A phenylalanine near the N terminus is the landmark of this site on an arthropod peptidyl-tRNA hydrolase. It lies in a hydrophobic helix, with a glutamate just beyond it and a more polar helix nearby. The binder is a nanobody.

Target sequence: MLSSLAASLFAEPEFKMVFVVNKELDMGVGKQCAQVAHAAIGLYNDILTNDRTGGDNQVKIMQWQSGGAKKIVCRGNNTAHLVSLQEQANMAQLPNHLVTDAGHTQIPAGSTTVLAIFGSSSQLDKVTGSLRLL

Starting nanobody: QVQLVESGGGLVQAGGSLRLSCAASGRTFSNYHFGWFRQAPGKERDIVAAIRAYTGTIYYADSVKGRFTISRDNAKNTVYLQMNSLKPEDTAVYYCNAILAGQKPIPENFSWGQGTQVTVSS

Predicted structure:
Amino acid sequence: MLSSLAASLFAEPEFKMVFVVNKELDMGVGKQCAQVAHAAIGLYNDILTNDRTGGDNQVKIMQWQSGGAKKIVCRGNNTAHLVSLQEQANMAQLPNHLVTDAGHTQIPAGSTTVLAIFGSSSQLDKVTGSLRLL
Amino acid sequence: QVQLVESGGGLVQAGGSLRLSCAASGRTFSNYHFGWFRQAPGKERDIVAAIRAYTGTIYYADSVKGRFTISRDNAKNTVYLQMNSLKPEDTAVYYCNAILAGQKPIPENFSWGQGTQVTVSS
Repeated sequence: MLSSLAASLFAEPEFKMVFVVNKELDMGVGKQCAQVAHAAIGLYNDILTNDRTGGDNQVKIMQWQSGGAKKIVCRGNNTAHLVSLQEQANMAQLPNHLVTDAGHTQIPAGSTTVLAIFGSSSQLDKVTGSLRLL
Repeated sequence: QVQLVESGGGLVQAGGSLRLSCAASGRTFSNYHFGWFRQAPGKERDIVAAIRAYTGTIYYADSVKGRFTISRDNAKNTVYLQMNSLKPEDTAVYYCNAILAGQKPIPENFSWGQGTQVTVSS
């Protein structure tokens, strides 16, 4: 059996990516799924190319990916709610990505569809922990 | 899943040096945390040293600090344990282990080598 000291040497926080879907837009299920996928790719790429923390978030995103890439999808009320959550994420220094739709389908061009936020479970719960799952 | 093979063990006089190697095969060597453990006859397996992926943060057991050095070479997919100023109490089978960064540190997530014997004579 691995000793508790040895186990603690290899431990790290649980990381997750949380997606907040704008329910006011009344998107069909397929479009909601596609917009979540856009948010995941956008946030992942932002972290890999634009990490302003000197690589700290790049390390965390790699640990997240290796640990199973936990993703949680939640409901957001409307655009103002997503923007407010983004401001909270920014104040908590959590990387995030806000998706706008190009206007090729059922909703107006420039609509805010999904907010993705990445961080440890403890940090994210303070921002999104009260949201209902989608 | 990484496969690990240790080498470099042997018989050495007290005060001598050995360098152990742990060759890793499989994907994503740079994403693993690595450790060296040792087990003397009749004793439990104890941590000797560890090196974390990405940050390179290193741990040494108090009994080996200043004498042993862990390092990793990502180009060769190899982890090393340089053992200097060896003592008879360092006699043990030495094991390399690895866990993918981000996985929980439970027994089923670790990969282990078969071990290499180190014997230090007085």

Residues are numbered sequentially along each chain, not by an antibody scheme. At the start, the binder's H33, F37, A50, I99, P105 and F110 surround that phenylalanine, F10, while its H33, R52 and G102 make polar contacts with the glutamate, E12.

Structures and outcomes are computed rather than measured, with each swap judged by how its predicted interface scores. Every variant is built on the running best, initially the starting nanobody, and compared with it.

## Variant 1: G102→R

Problem: What happens when G102→R puts a long, positive side chain into the binder's CDR3?

Solution: The swap is predicted to be severely damaging. G102 hydrogen-bonds through its backbone to the target's E12, whereas the arginine variant cannot be placed reliably on the target. Arginine might seem a natural partner for glutamate, but the loop may need glycine's small size or backbone freedom.

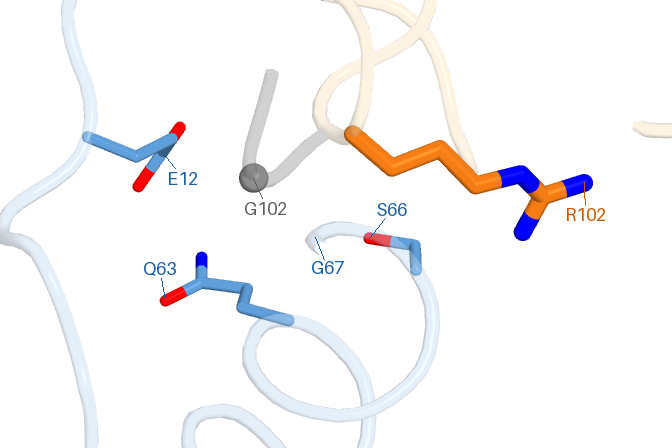
G102→R is shown with the old residue in gray, the new one in orange and the target's E12, Q63, S66 and G67 in blue. Dashes in these pictures mark polar contacts in a single prediction; the text follows the consensus of the predictions, so the two can differ.

## Variant 2: P105→F

Problem: How does the larger, aromatic ring of P105→F fare in CDR3?

Solution: It is far inferior by the score. Proline rests against the target's A7, F10 and A11, and with phenylalanine no dependable binding mode emerges. Proline's compact ring probably fits this helix face while also holding the loop in shape.

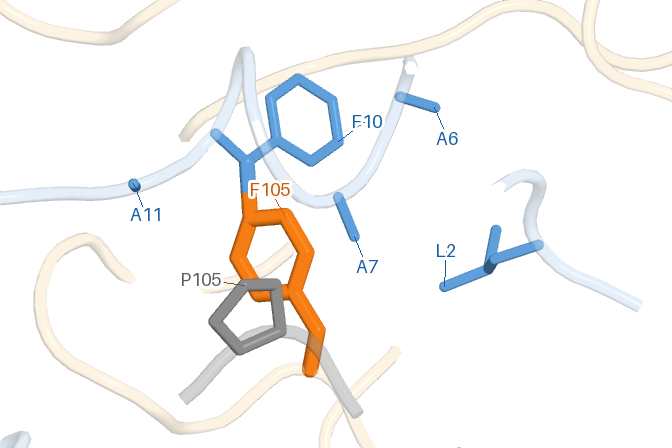
P105→F is shown beside the target's L2, A6, A7, F10 and A11.

## Variant 3: Y59→E

Problem: Y59→E trades an aromatic residue in CDR2 for an acid. What follows?

Solution: The variant is inferior by the score. Tyrosine lies against the target's L9, while the glutamate variant's placement is uncertain. A likely reason is that a charge beside leucine gives up water without gaining a polar partner.

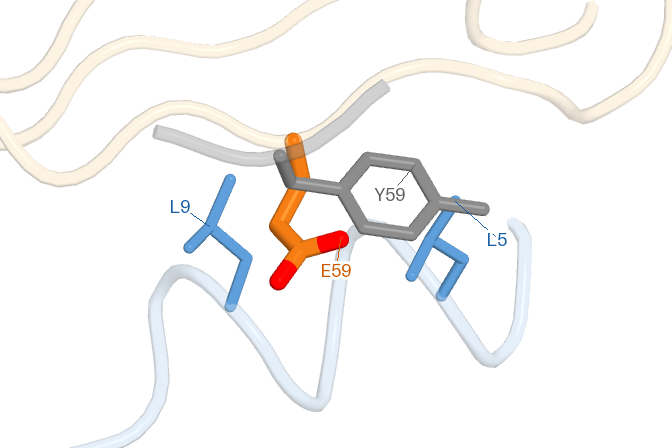
Y59→E appears with the target's L5 and L9.

## Variant 4: A101→S

Problem: What is the effect of adding a hydroxyl to CDR3 with A101→S?

Solution: The swap is predicted to be advantageous, and this variant becomes the running best. Alanine offered a backbone hydrogen bond to the target's S66. Serine hydrogen-bonds to the target's E12 and Q63, reaching polar partners with little added bulk. That appears to outweigh the loss of contact between the binder's W112 and the target's L2.

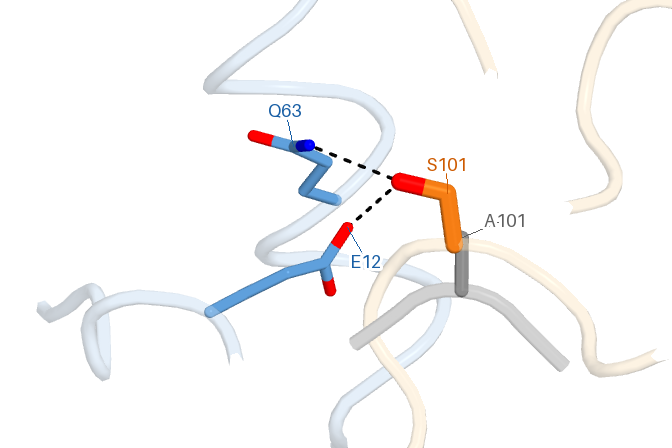
A101→S is drawn next to the target's E12 and Q63.

## Variant 5: Y54→F

Problem: With S101 carried forward, what does removing a CDR2 hydroxyl through Y54→F do?

Solution: It is predicted to be tolerated, without a gain, so Y54 stays. In the running best, tyrosine touches the target's V59; phenylalanine instead meets M62, Q63 and S66. Either ring seems able to find a comparable resting place on this helix.

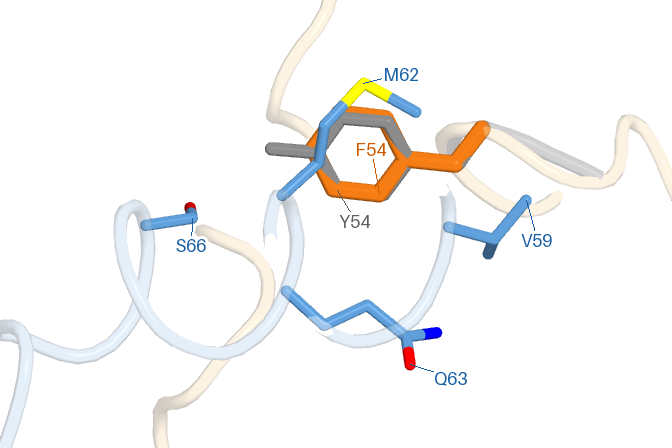
Y54→F is shown near the target's V59, M62, Q63 and S66, with the old binder laid onto the new pose.

## Variant 6: G102→Y

Problem: How does CDR3 respond to the uncharged ring of G102→Y?

Solution: By the score, this variant is far inferior. Glycine's backbone bond to the target's E12 gives way to a complex too uncertain to interpret. Since tyrosine is neutral, positive charge alone is unlikely to explain the earlier arginine result.

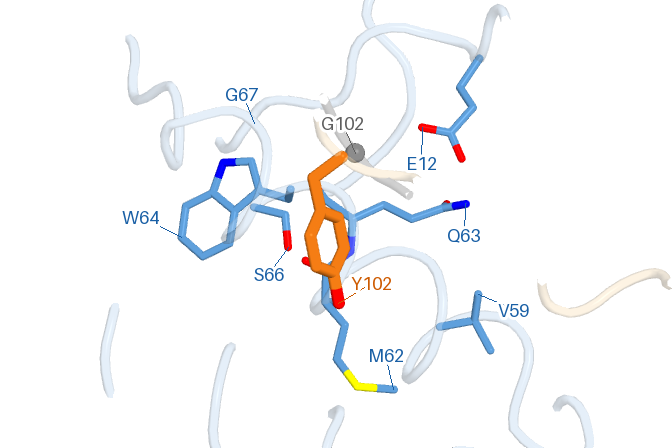
The G102→Y variant is laid onto the earlier design's pose, among target residues including E12, Q63, S66 and G67.

## Variant 7: L100→R

Problem: L100→R replaces a hydrophobic CDR3 residue with a charged one. Which does the score prefer?

Solution: Arginine is superior by the score and joins S101 in the running best. Leucine simply leaned on the target's S66, whereas arginine hydrogen-bonds to that residue's backbone. A long hydrogen-bond donor is well suited to reaching a backbone carbonyl, which may explain the gain. Elsewhere, the binder's N31 gains contact with the target's S66 and its Y54 with the target's M62, although its S101 loses the bond to Q63.

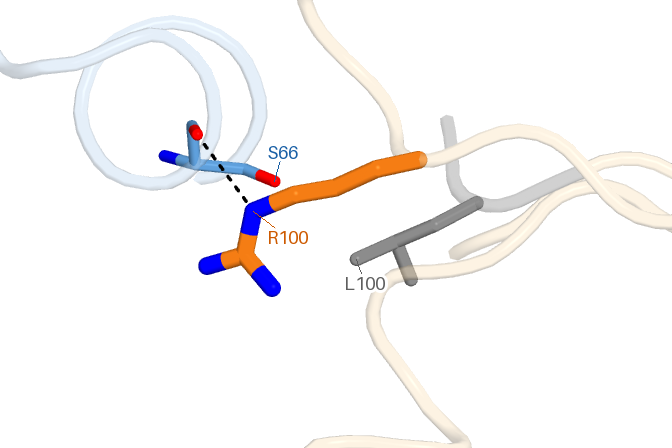
L100→R is shown with the target's S66.

## Variant 8: Y59→S

Problem: What comes of shrinking a CDR2 side chain with Y59→S?

Solution: The score is essentially unchanged, and the running best keeps Y59. Serine still touches the target's L9, as tyrosine did. A large ring seems unnecessary here, which points to charge as glutamate's likely difficulty.

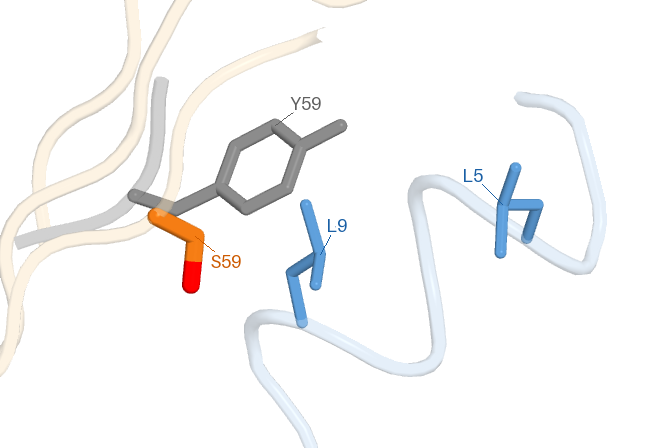
Y59→S is drawn beside the target's L5 and L9.

## Variant 9: G102→D

Problem: G102→D gives CDR3 a short, acidic side chain. How does it compare with glycine?

Solution: Heavy damage is predicted. Glycine's backbone bonded to the target's E12, but the aspartate variant has no trustworthy position on the target. Repulsion from E12 could contribute, yet positive, neutral and negative replacements all fare badly, suggesting a need for glycine itself.

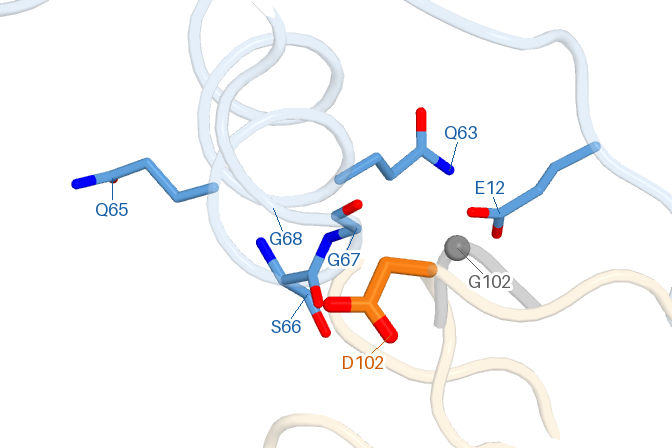
The G102→D variant is laid onto the earlier design's pose, near target residues including E12, Q63, S66 and G67.

## Variant 10: R52→Y

Problem: What does exchanging a charge for a ring, R52→Y, do in CDR2?

Solution: The result is far inferior by the score. Arginine forms a salt bridge with the target's E12 and hydrogen-bonds to the backbone of L9 and A11. Tyrosine keeps the L9 bond and touches F10, but gives up the links to A11 and E12. Packing also shifts: the binder's F37 and A50 gain the target's L9, while F37 loses L2 and P105 loses F10. The new hydrophobic contacts apparently cannot replace the charged network.

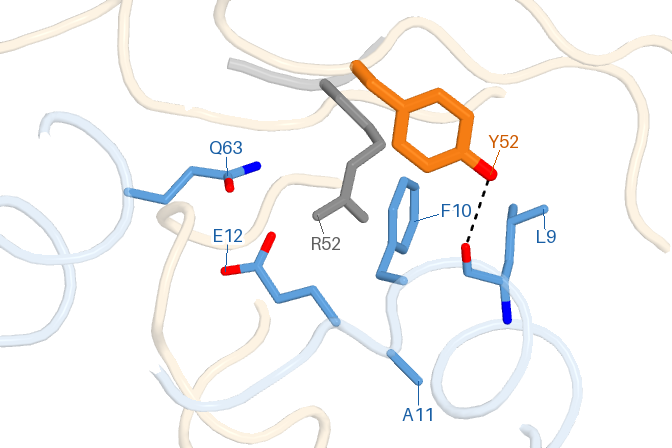
R52→Y appears with the target's L9, F10, A11, E12 and Q63.

## Variant 11: R100→M

Problem: R100→M keeps a long, flexible side chain in CDR3 and makes it neutral. What is the outcome?

Solution: This swap is predicted to be strongly damaging. Arginine's hydrogen bond to the backbone of the target's S66 disappears, and methionine only grazes that residue. Taken with leucine, this suggests that arginine's polar tip matters more than hydrophobic bulk.

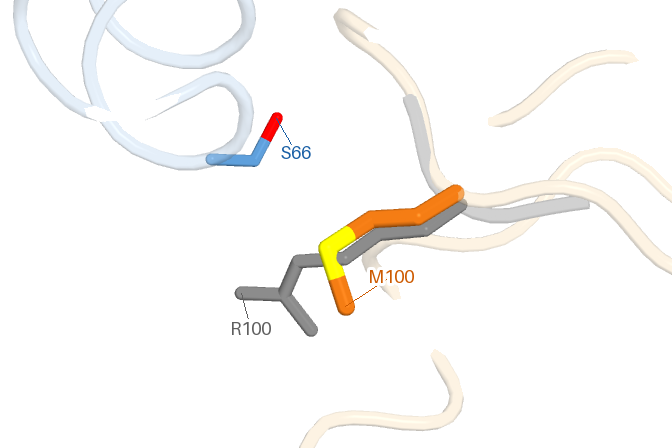
R100→M is shown beside the target's S66.

## Variant 12: N31→L

Problem: How does N31→L, a nonpolar replacement of similar size, perform in CDR1?

Solution: Leucine is inferior by the score. Asparagine sits against the target's S66, which leucine hardly reaches. The binder's S101 also loses its backbone bond to S66, though its Y54 gains a hydrogen bond there. The small amide may suit this polar spot better.

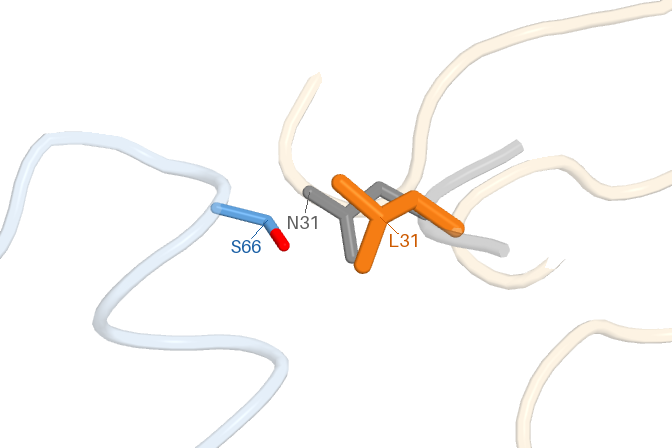
N31→L is drawn with the target's S66.

## Variant 13: G35→Y

Problem: What happens when G35→Y adds an aromatic side chain to CDR1?

Solution: The addition is predicted to be damaging. Glycine scarcely meets the target's F10, while tyrosine presses against it. The binder's R52 also gains contact with F10, but loses its salt bridge to E12 and its bond to the L9 backbone. Other contacts rearrange around the target's Q63 and S66. Filling this space seems to cost more in disturbing R52 than it returns in packing.

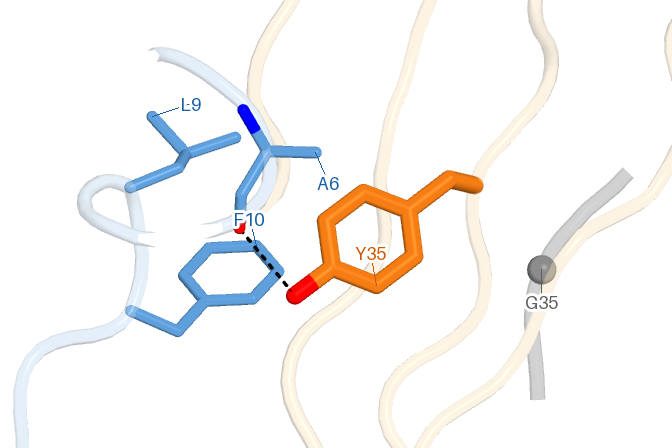
G35→Y is shown near the target's A6, L9 and F10.

## Variant 14: S101→Y

Problem: S101→Y moves a CDR3 hydroxyl to the end of a ring. How does the variant fare?

Solution: It is markedly inferior by the score. Serine hydrogen-bonds to the target's E12 and, through its backbone, to S66. Tyrosine instead lies against E12, V59 and Q63 and bonds to Q63. Meanwhile, the binder's Y54 loses the target's M62 and Q63, and its N31 loses S66. The ring probably crowds a space suited to small residues.

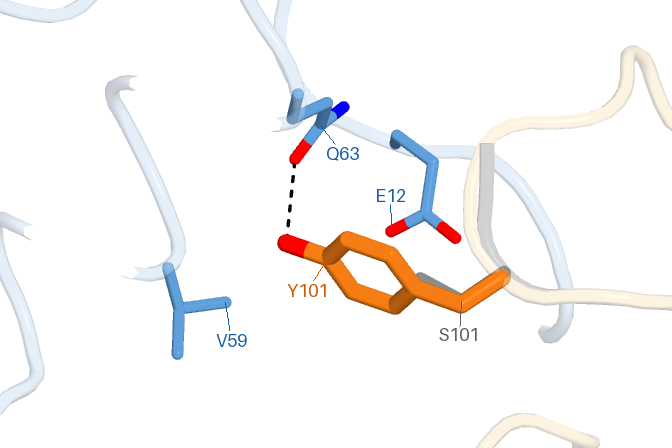
S101→Y is shown with the target's E12, V59 and Q63, the old binder laid onto the new pose.

## Variant 15: N31→Y

Problem: What does N31→Y, bringing both a ring and a hydroxyl, do in CDR1?

Solution: The swap is predicted to be damaging. Tyrosine contacts the target's S66 as asparagine did, and the binder's S101 even gains a hydrogen bond to that residue. The contacts do not explain the decline.

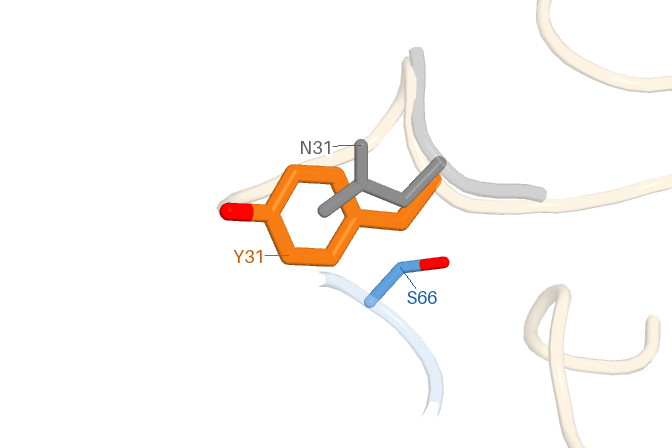
N31→Y appears next to the target's S66.

## Variant 16: N31→F

Problem: How does the plain aromatic ring of N31→F compare with asparagine?

Solution: Phenylalanine is far inferior by the score. Asparagine's contact with the target's S66 dwindles to a light touch, and the binder's S101 loses its backbone bond there, as it did with leucine. Each replacement tried is more hydrophobic than asparagine, so this CDR1 position may prefer a compact, polar residue.

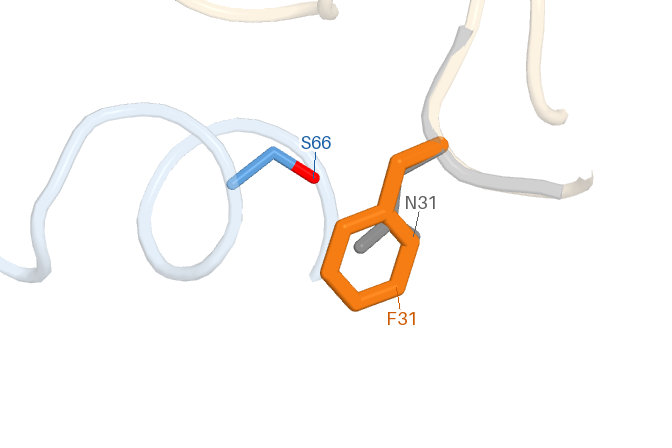
N31→F is shown alongside the target's S66.

## Variant 17: Y59→F

Problem: Y59→F keeps a CDR2 ring and drops its hydroxyl. What is the effect?

Solution: The swap is predicted to be tolerated, scoring about level, and is not carried forward. Both rings rest on the target's L9. Along with serine, they suggest that this position accepts quite different neutral side chains.

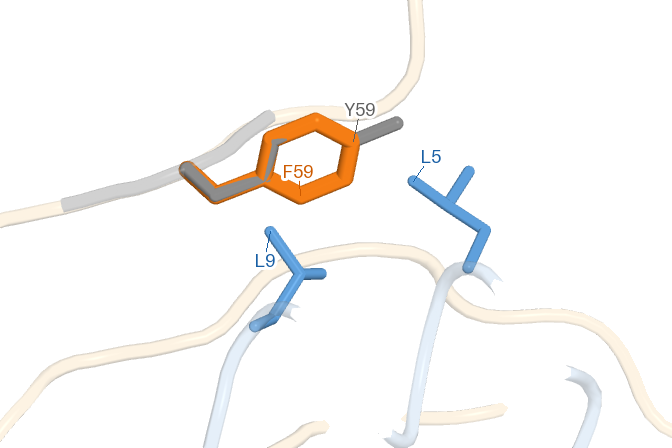
Y59→F is drawn with the target's L5 and L9.

## Variant 18: Y54→L

Problem: What follows when Y54→L puts a branched aliphatic side chain into CDR2?

Solution: The change is predicted to be very damaging. Tyrosine now spans the target's V59, M62 and Q63, while leucine keeps only M62 and Q63. Phenylalanine also left V59 yet was tolerated in an earlier running best, so the broad aromatic surface probably matters more than that particular contact.

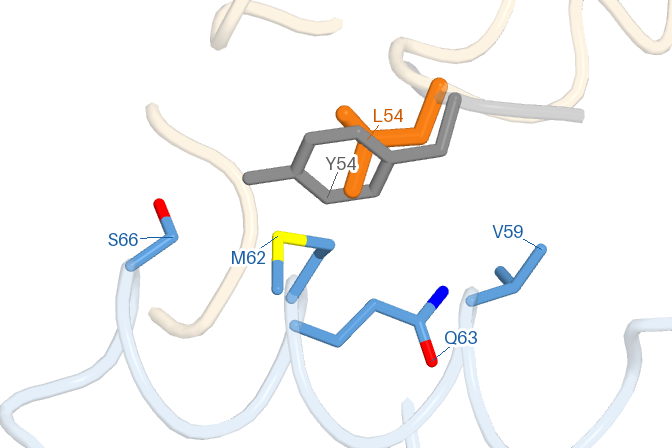
Y54→L is shown beside the target's V59, M62, Q63 and S66.

## The resulting design

The overall best is A101→S + L100→R. It is far superior to the starting nanobody by the score, and its interface is predicted with confidence.

Final nanobody: QVQLVESGGGLVQAGGSLRLSCAASGRTFSNYHFGWFRQAPGKERDIVAAIRAYTGTIYYADSVKGRFTISRDNAKNTVYLQMNSLKPEDTAVYYCNAIRSGQKPIPENFSWGQGTQVTVSS

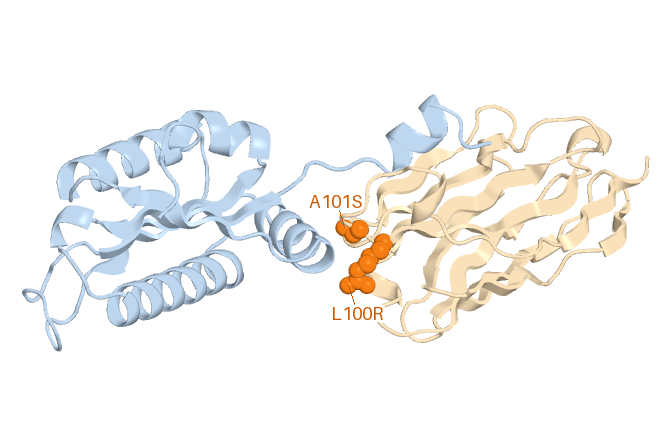
The whole final complex is shown with the target in pale blue, the binder in pale orange and the side chains from A101→S + L100→R as orange spheres.

## What this target wants

The predictions favor a hydrophobic cradle for the target's N-terminal helix. The binder's H33, A50, I99, P105 and F110 enclose the target's F10, while its F37 covers L2 and A6. Binder position 59, beside the target's L9, accepts tyrosine, phenylalanine or serine.

Around the target's E12, they favor a close polar network: the binder's H33, a positive arginine at 52, a small hydrogen-bonding serine at 101 and glycine at 102. Along the target's helix from V59 to S66, they favor an aromatic ring at binder position 54, a compact asparagine at 31 and an arginine at 100 that can bond to the backbone.

The changes to avoid in the binder, by these predictions, are a side chain at 102, bulky rings at 35, 101 or 105, an acid at 59, hydrophobic replacements at 31 or 100, and loss of the charge at 52 or the ring at 54. Extra packing is not expected to help when it displaces the polar contacts to the target's E12 and S66.